User: The target is a helix-turn-helix domain-containing protein from Bacteria, and the binder is a nanobody, numbered sequentially along its chain.
Target sequence: MHEIMNAKGGQDTSRALLSGWISRADLAQELEVTEGTLRRWTLERWGPPCIRAGRKIYYRRSAVIEWLEDQEAADLRRARRGARR
Starting nanobody: DVQLQASGGGSVQAGGSLRLSCVASQNIFSKYIPGWYRQVPGSQRERVALILGKIILYAGSVEGRFTISRDNAKNSIYLQMNNLKPEDSAVYYCRAIRRTSYWGQGTQVTVSS

Computed backbone of the complex, before any changes:
């Protein structure tokens, strides 16, 4: 249940091998939403980008942060685009 | 339709503390990305803090001194501002981000040396 951070003795080899990636389940926990919410965001074409690897969905950790920063700018771009149209 | 009301600003001496509050008229902080921004006259608004679950982004100039928090039951976010400096003087705005943003009208913070 707390295996994610309690292995922070720095020697969780499986986490080191996947350090750039986070599953949809783990991301949902970090964002304090459900996996269903993350799936819905993807269907609405909003939310962090993800890939399918077999039966699981993964997110690159850096892309989650980049997506969050893009949301800060996105409504300014939409307002500017709307003003030009 | 959605309104954000920021409060808690005021005047304080350098080194002091203030706590800002932002209350939404609807339950939007579970659906939107909330944050605090600030603006001095003649400058662009800048991010102070942004929170999405356990992910929190702070401006470097406030990291360690300011803390954003959220209370979904009260439809509110907060900004605890400690060790205030004169350069923190600004109008502080709360924001709720999704595809478009809602902004509060702002609350003035004035820090005197």
């Amino acid at each position: 249940m707390h295996e994610i951070m309690n292995a922070k003795g720095g020697q969780d080899t499986s986490r080191a091998l996947l350090s750039g990636w986070i599953s949809r389940a783990d991301l949902a926990q970090e964002l304090e939403v459900t996996e269903g919410t993350l799936r819905r965001w993807t269907l609405e074409r909003w939310g962090p980008p993800c890939i399918r690897a077999g039966r699981k969905i993964y997110y690159r950790r850096s892309a989650v942060i980049e997506w969050l920063e893009d949301q800060e700018a996105a409504d300014l771009r939409r307002a500017r685009r709307g003003a030009r149209r | 339709d959605v309104q954000l009301q920021a409060s808690g600003g005021g005047s304080v001496q350098a080194g002091g503390s203030l706590r800002l509050s932002c209350v939404a008229s609807q339950n939007i902080f579970s659906k939107y990305i909330p944050g605090w921004y600030r603006q001095v006259p003649g400058s662009q608004r800048e991010r102070v803090a942004l929170i999405l679950g356990k992910i929190i982004l702070y401006a470097g100039s406030v990291e360690g001194r300011f803390t954003i928090s959220r209370d979904n039951a009260k439809n509110s976010i907060y900004l605890q501002m400690n060790n205030l400096k004169p350069e923190d003087s600004a109008v502080y705005y709360c924001r709720a981000i999704r595809r478009t943003s809602y902004w509060g009208q702002g609350t003035q913070v004035t820090v005197s040396s």
Where does the nanobody sit?

Expert: On a patch that is greasy in the middle and charged at the edges. The target's L31, W41, W46, I65, W67 and L68 supply the hydrophobic surface; its E30, E32, E44, E72 and D75 supply negative charge, with R40 a positive exception. In the starting design, binder I33, L50, L52, I55 and L57 cover the greasy part, while R47, R70, R95 and R98 form salt bridges with E72, E32, D75 and E44. All of this, structures and outcomes alike, comes from a structure prediction model, not from measurement, and real binding may differ.

User: Trial 1 is L50→T/L52→F, both in CDR2. What happens?

Expert: A predicted gain, so both substitutions enter the working design. L50 touched the target's L68 and E72; T50 keeps L68 and hydrogen-bonds to E72. L52 lay on L31 and W67, and F52 spreads over L31, W41, W67 and L68. A polar group facing E72 and a larger aromatic on the greasy patch both seem suitable, but the trial doesn't separate them.

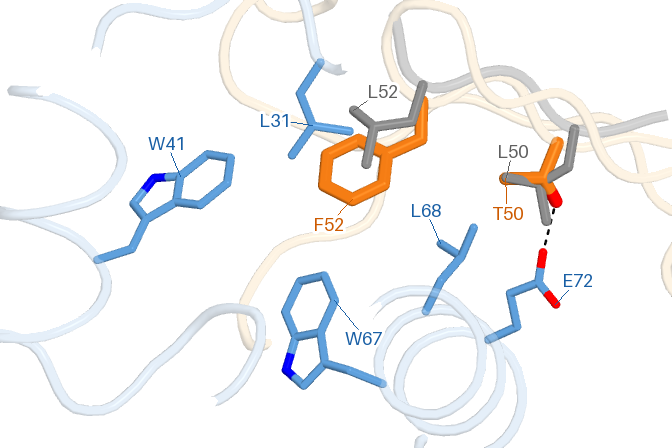
L50→T/L52→F beside target residues L31, W41, W67, L68 and E72, with old side chains gray, new ones orange and the target blue. Throughout, dashed lines are the polar contacts of just the one model drawn; the text follows the consensus of the predictions, so the two can differ.

User: Trial 2 is I55→A, also in CDR2. Is it better than the working design?

Expert: No, it is less likely to bind, by the model, and I55 stays. I55 rests against the target's L31 and I65, whereas A55 only grazes E30. F52 also trades W41 for V64. Alanine is probably too small to fill the space isoleucine occupies.

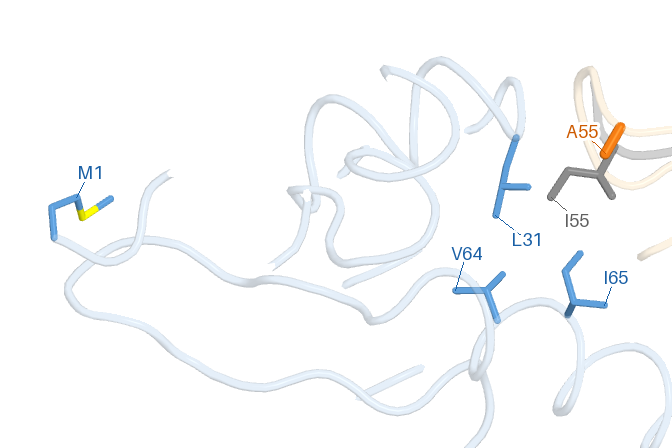
I55→A, with target residues M1, L31, V64 and I65.

User: Trial 3 is T50→L/F52→Q, which puts the original leucine back at 50. How does that do?

Expert: It brings a large predicted loss, and neither substitution is kept. L50 makes only slight contact with L68 and E72, without T50's hydrogen bond. Q52 hydrogen-bonds to the backbone of the target's L31 but gives up W41, W67 and L68. A polar side chain looks like a poor replacement for an aromatic one here, though the two effects can't be told apart.

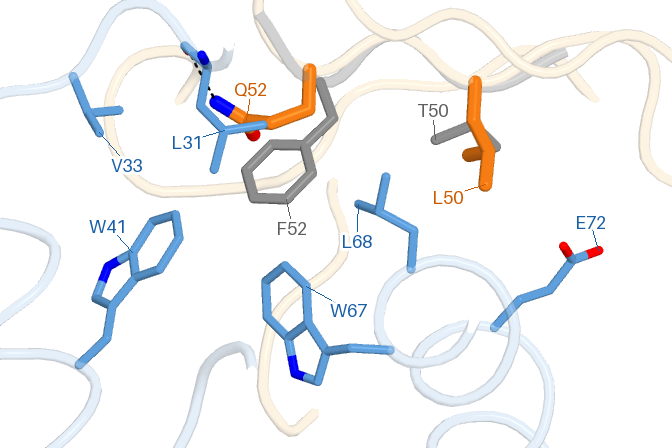
T50→L/F52→Q, with target residues L31, V33, W41, W67, L68 and E72.

User: Trial 4 is S101→L in CDR3. What does the model say?

Expert: Much less likely to bind, so S101 remains. S101 hydrogen-bonds to the target's D75 through both its backbone and its side chain. L101 has neither bond, only light contact with D75, R78 and A79, and binder R95 loses its hydrogen bond to the backbone of E72. Leucine's side chain can't hydrogen-bond, which probably matters beside an acidic residue.

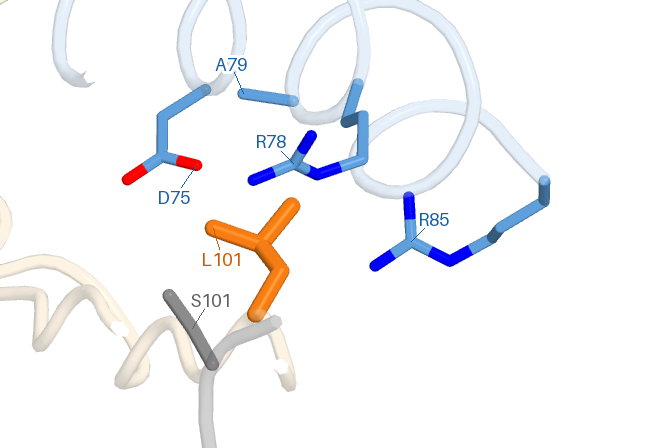
S101→L, with target residues D75, R78, A79 and R85.

User: Trial 5 is I33→F in CDR1. Does an aromatic ring suit that spot?

Expert: Not by this prediction: the design is less likely to bind, and I33 stays. I33 sits on the target's W67 and L68; F33 sits on W41 and W67. Meanwhile F52 loses L31 and W41, and T50 loses L68. The bulkier ring may be crowding its CDR2 neighbors.

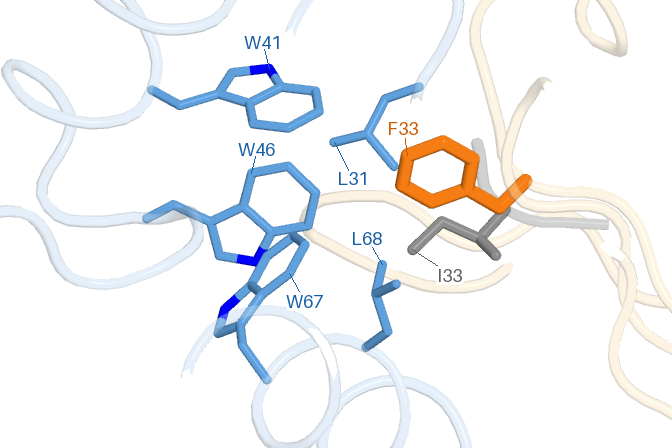
I33→F, with target residues L31, W41, W46, W67 and L68.

User: Trial 6 is K31→N, in CDR1 too. What changes?

Expert: There is a predicted gain, and N31 joins T50 and F52 in the working design. K31 had no steady contact with the target, while N31 hydrogen-bonds to R40 and W41. Removing a positive charge near R40 may help as well. On the debit side, binder R98 now lies close to R40, a like charge.

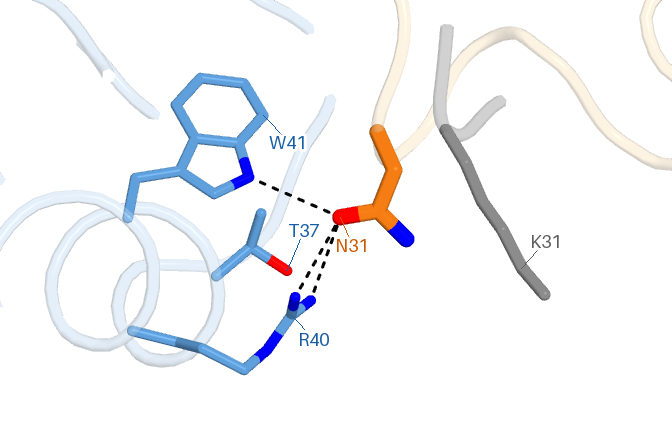
K31→N, with target residues T37, R40 and W41.

User: Trial 7 is N31→R/R99→G, in CDR1 and CDR3. And this pair?

Expert: The model predicts a large loss, so N31 and R99 both stay. R31 finds no steady partner, and N31's bonds to R40 and W41 go. R99 had touched W46 and hydrogen-bonded to the backbone of E44; G99 keeps only a backbone hydrogen bond to R78. Arginine near R40 invites repulsion and glycine has no side chain to offer, but the shares of blame are unknown.

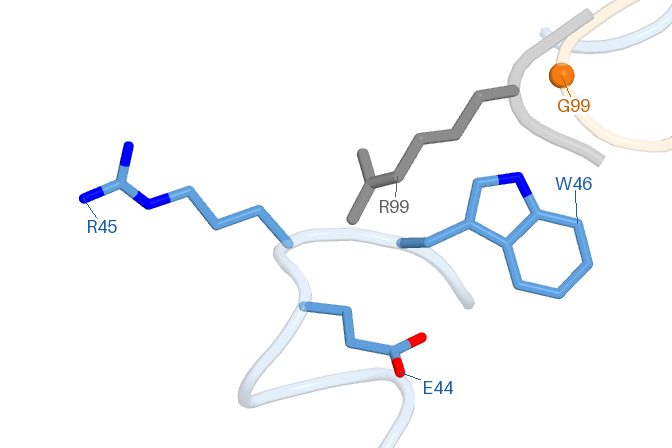
R99→G, with target residues E44, R45 and W46.

User: Trial 8 is R99→M alone. How does it compare?

Expert: It is more likely to bind, by the model, and M99 enters the working design. M99 still lies on the target's W46 but lacks R99's hydrogen bond to the backbone of E44. A few contacts from I33, T50 and R95 disappear too. Methionine suits a greasy neighbor like W46, yet the contacts alone don't explain the gain.

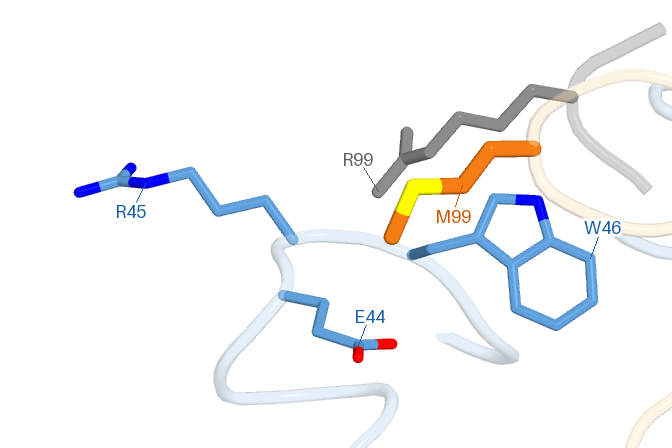
R99→M, with target residues E44, R45 and W46.

User: Trial 9 is I56→D/R98→K, in CDR2 and CDR3. Does lysine do arginine's job?

Expert: Apparently not in this pairing, which carries a large predicted loss; I56 and R98 remain. Position 56 has no steady contact before or after. R98 forms a salt bridge with the target's E44 and touches W46, while K98 keeps only W46. N31 also loses its bonds to R40 and W41. The missing salt bridge is a plausible cause, but the part played by D56 is unresolved.

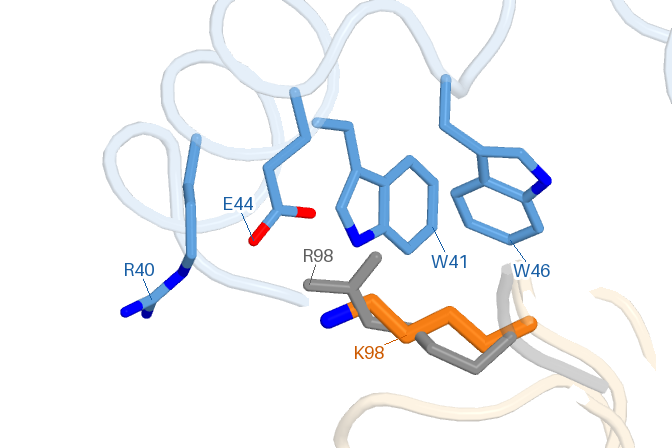
R98→K, with target residues R40, W41, E44 and W46.

User: Trial 10 is S101→N. Is another polar residue acceptable there?

Expert: The result is a predicted loss, and S101 stays again. N101 still touches the target's D75, but both of S101's hydrogen bonds to it are gone. N31 loses W41 and I97 loses Q71, while Y37 gains a hydrogen bond to E72. Asparagine is polar but larger, so size may be what spoils the fit.

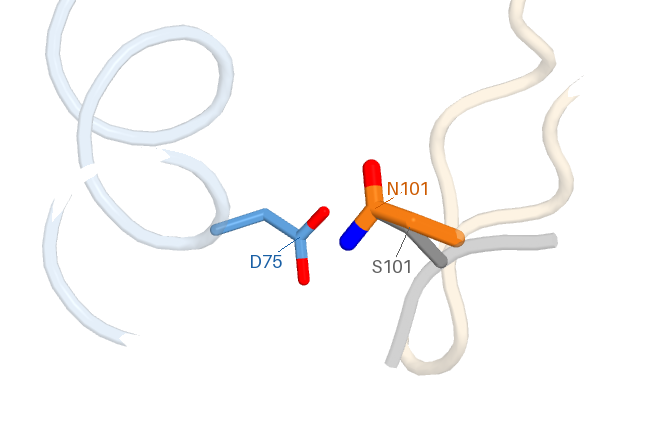
S101→N, with target residue D75.

User: Trial 11 is L57→Y in CDR2. What does the larger side chain do?

Expert: It makes the design much less likely to bind, by the model, so L57 is retained. L57 rests on the target's L68; Y57 has no steady contact at all. R95 also loses its hydrogen bond to the backbone of E72. Tyrosine is probably too bulky for this place.

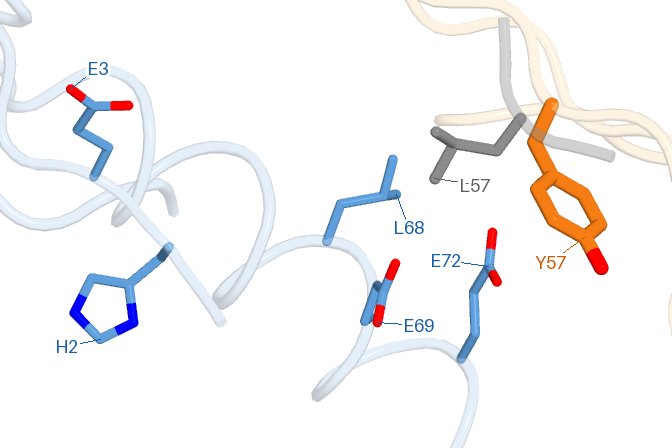
L57→Y, with target residues H2, E3, L68, E69 and E72.

User: Trial 12 is Y58→F/M99→F, in CDR2 and CDR3. Any improvement?

Expert: None: it shows a predicted loss, and Y58 and M99 stay. Position 58 has no steady contact either way. F99 keeps the target's W46 and adds E44, while I33 and R95 pick up contacts with Q71 and L76. R47 loses some contact with E72, but overall the contacts don't account for the result.

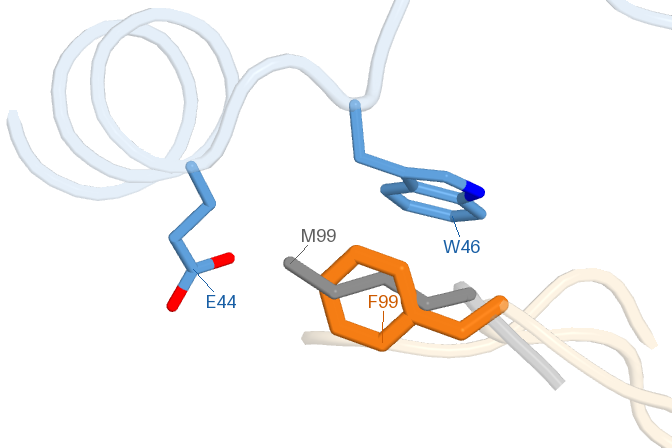
M99→F, with target residues E44 and W46.

User: Trial 13 is T50→N/K54→Q, both in CDR2. How does it rank?

Expert: Far below the working design, a large predicted loss, so T50 and K54 remain. N50 only brushes the target's E72, losing L68 and the hydrogen bond. Q54 keeps K54's contact and backbone hydrogen bond with E30. Glutamine does lack lysine's positive charge, which may matter beside E30, so neither substitution can be singled out.

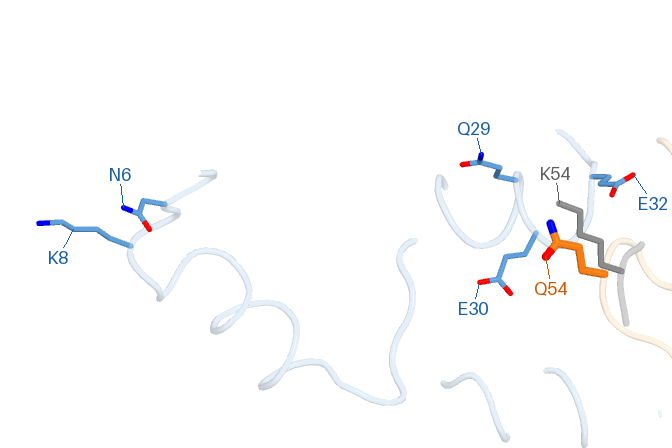
K54→Q, with target residues N6, K8, Q29, E30 and E32.

User: Trial 14 is T50→R/R98→F, in CDR2 and CDR3. What is the effect?

Expert: The design becomes much less likely to bind, by the model, and T50 and R98 are kept. Neither new side chain is placed confidently, so their contacts can't be read. What is certain is that phenylalanine, being uncharged, can't replace R98's salt bridge with the target's E44. How much R50 contributes is unknown.

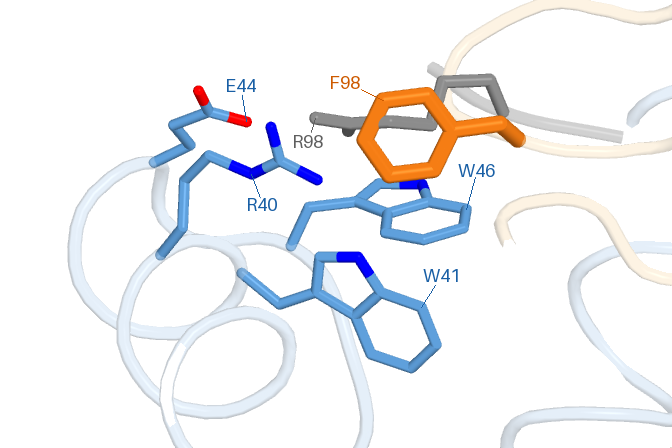
R98→F, with target residues R40, W41, E44 and W46.

User: Trial 15 is F29→L in CDR1, at the edge of the site. Does it matter?

Expert: Yes, there is a predicted loss, and F29 stays. F29 has only slight contact with the target's E32 and V33, and L29 has nothing steady. N31 loses its bond to W41, though T50 gains contact with E72. These small shifts don't clearly explain the outcome.

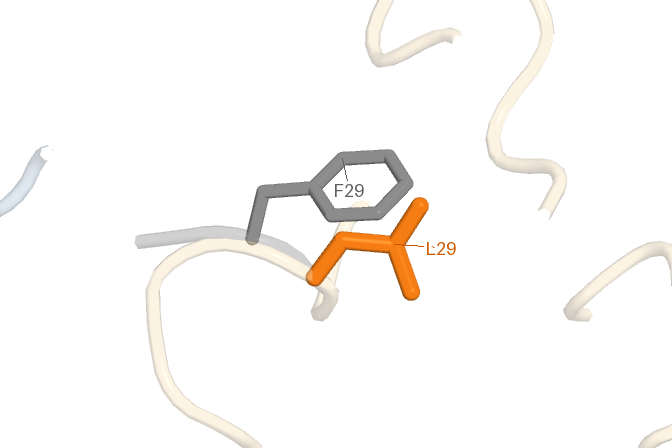
F29→L, with no target residue close enough to be drawn.

User: Trial 16 is I33→L/I97→T, in CDR1 and CDR3. What about these?

Expert: Together they give a large predicted loss, so both isoleucines stay. L33 touches more than I33 did: the target's W46, W67, L68 and Q71. T97, however, just skims W46 and D75, where I97 lay on Q71 and E72. Threonine's smaller, more polar side chain may be the weak point, but the pair isn't separated.

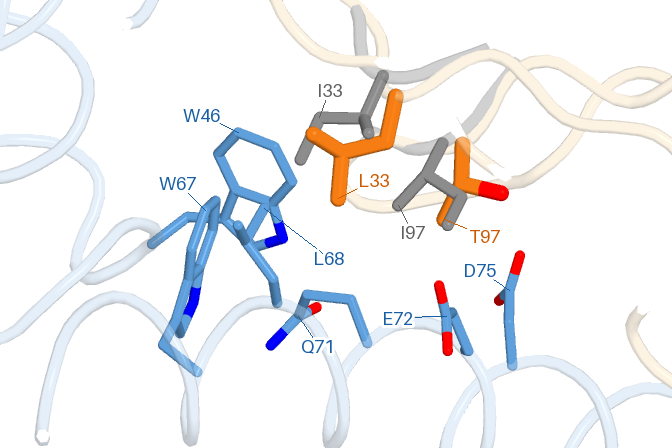
I33→L/I97→T, with target residues W46, W67, L68, Q71, E72 and D75.

User: Trial 17 is L57→W. And tryptophan at that position?

Expert: Much less likely to bind, by the model; L57 stays. W57 merely grazes the target's E69 and gives up L68, and N31 loses its bond to R40. As with tyrosine, the side chain is probably too large to settle where leucine does.

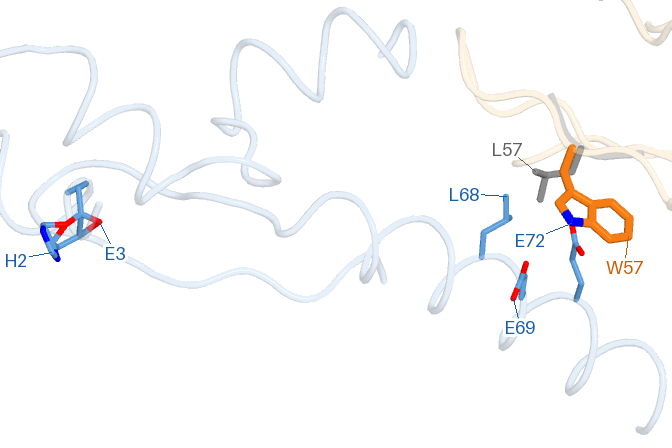
L57→W, with target residues H2, E3, L68, E69 and E72.

User: So which design is the overall best?

Expert: The one from trial 8, which carries K31→N, L50→T, L52→F and R99→M. It is predicted to be far better than the start.
Best design: DVQLQASGGGSVQAGGSLRLSCVASQNIFSNYIPGWYRQVPGSQRERVATIFGKIILYAGSVEGRFTISRDNAKNSIYLQMNNLKPEDSAVYYCRAIRMTSYWGQGTQVTVSS

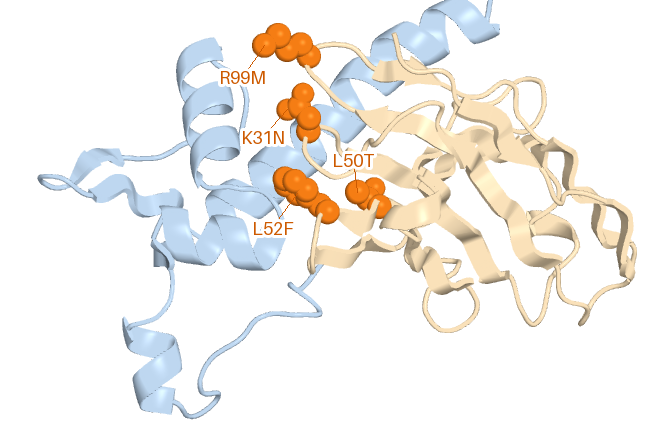
The whole complex, target pale blue and nanobody pale orange, with N31, T50, F52 and M99 as orange spheres.

User: What does this target want from a binder?

Expert: The predictions favor a snug hydrophobic center. I55 and L57 should stay: alanine is too small at 55, and tyrosine and tryptophan both fail at 57. I33 beats phenylalanine; leucine there was tried only alongside I97→T. F52 looks well suited to the tryptophans and leucines, and T50 to L68 and E72, though every trial at those two positions paired substitutions.

Around that center, polar groups need the right shape as well as the right chemistry. S101 suits D75 better than leucine or asparagine. N31 is favored over lysine near R40, and arginine also did badly there, in a pair. At 99, methionine beats arginine on W46, for reasons the contacts leave open; glycine and phenylalanine fared worse in pairs.

For the acidic rim, keep the arginines: R98 faces E44, and both replacements, lysine and phenylalanine, came with large predicted losses, though each had a companion. R47, R70 and R95 pair with E72, E32 and D75 but were never varied, so their importance is inferred from contacts alone. Avoid oversized side chains at 57, shrinking 55, and giving up S101's bonds to D75.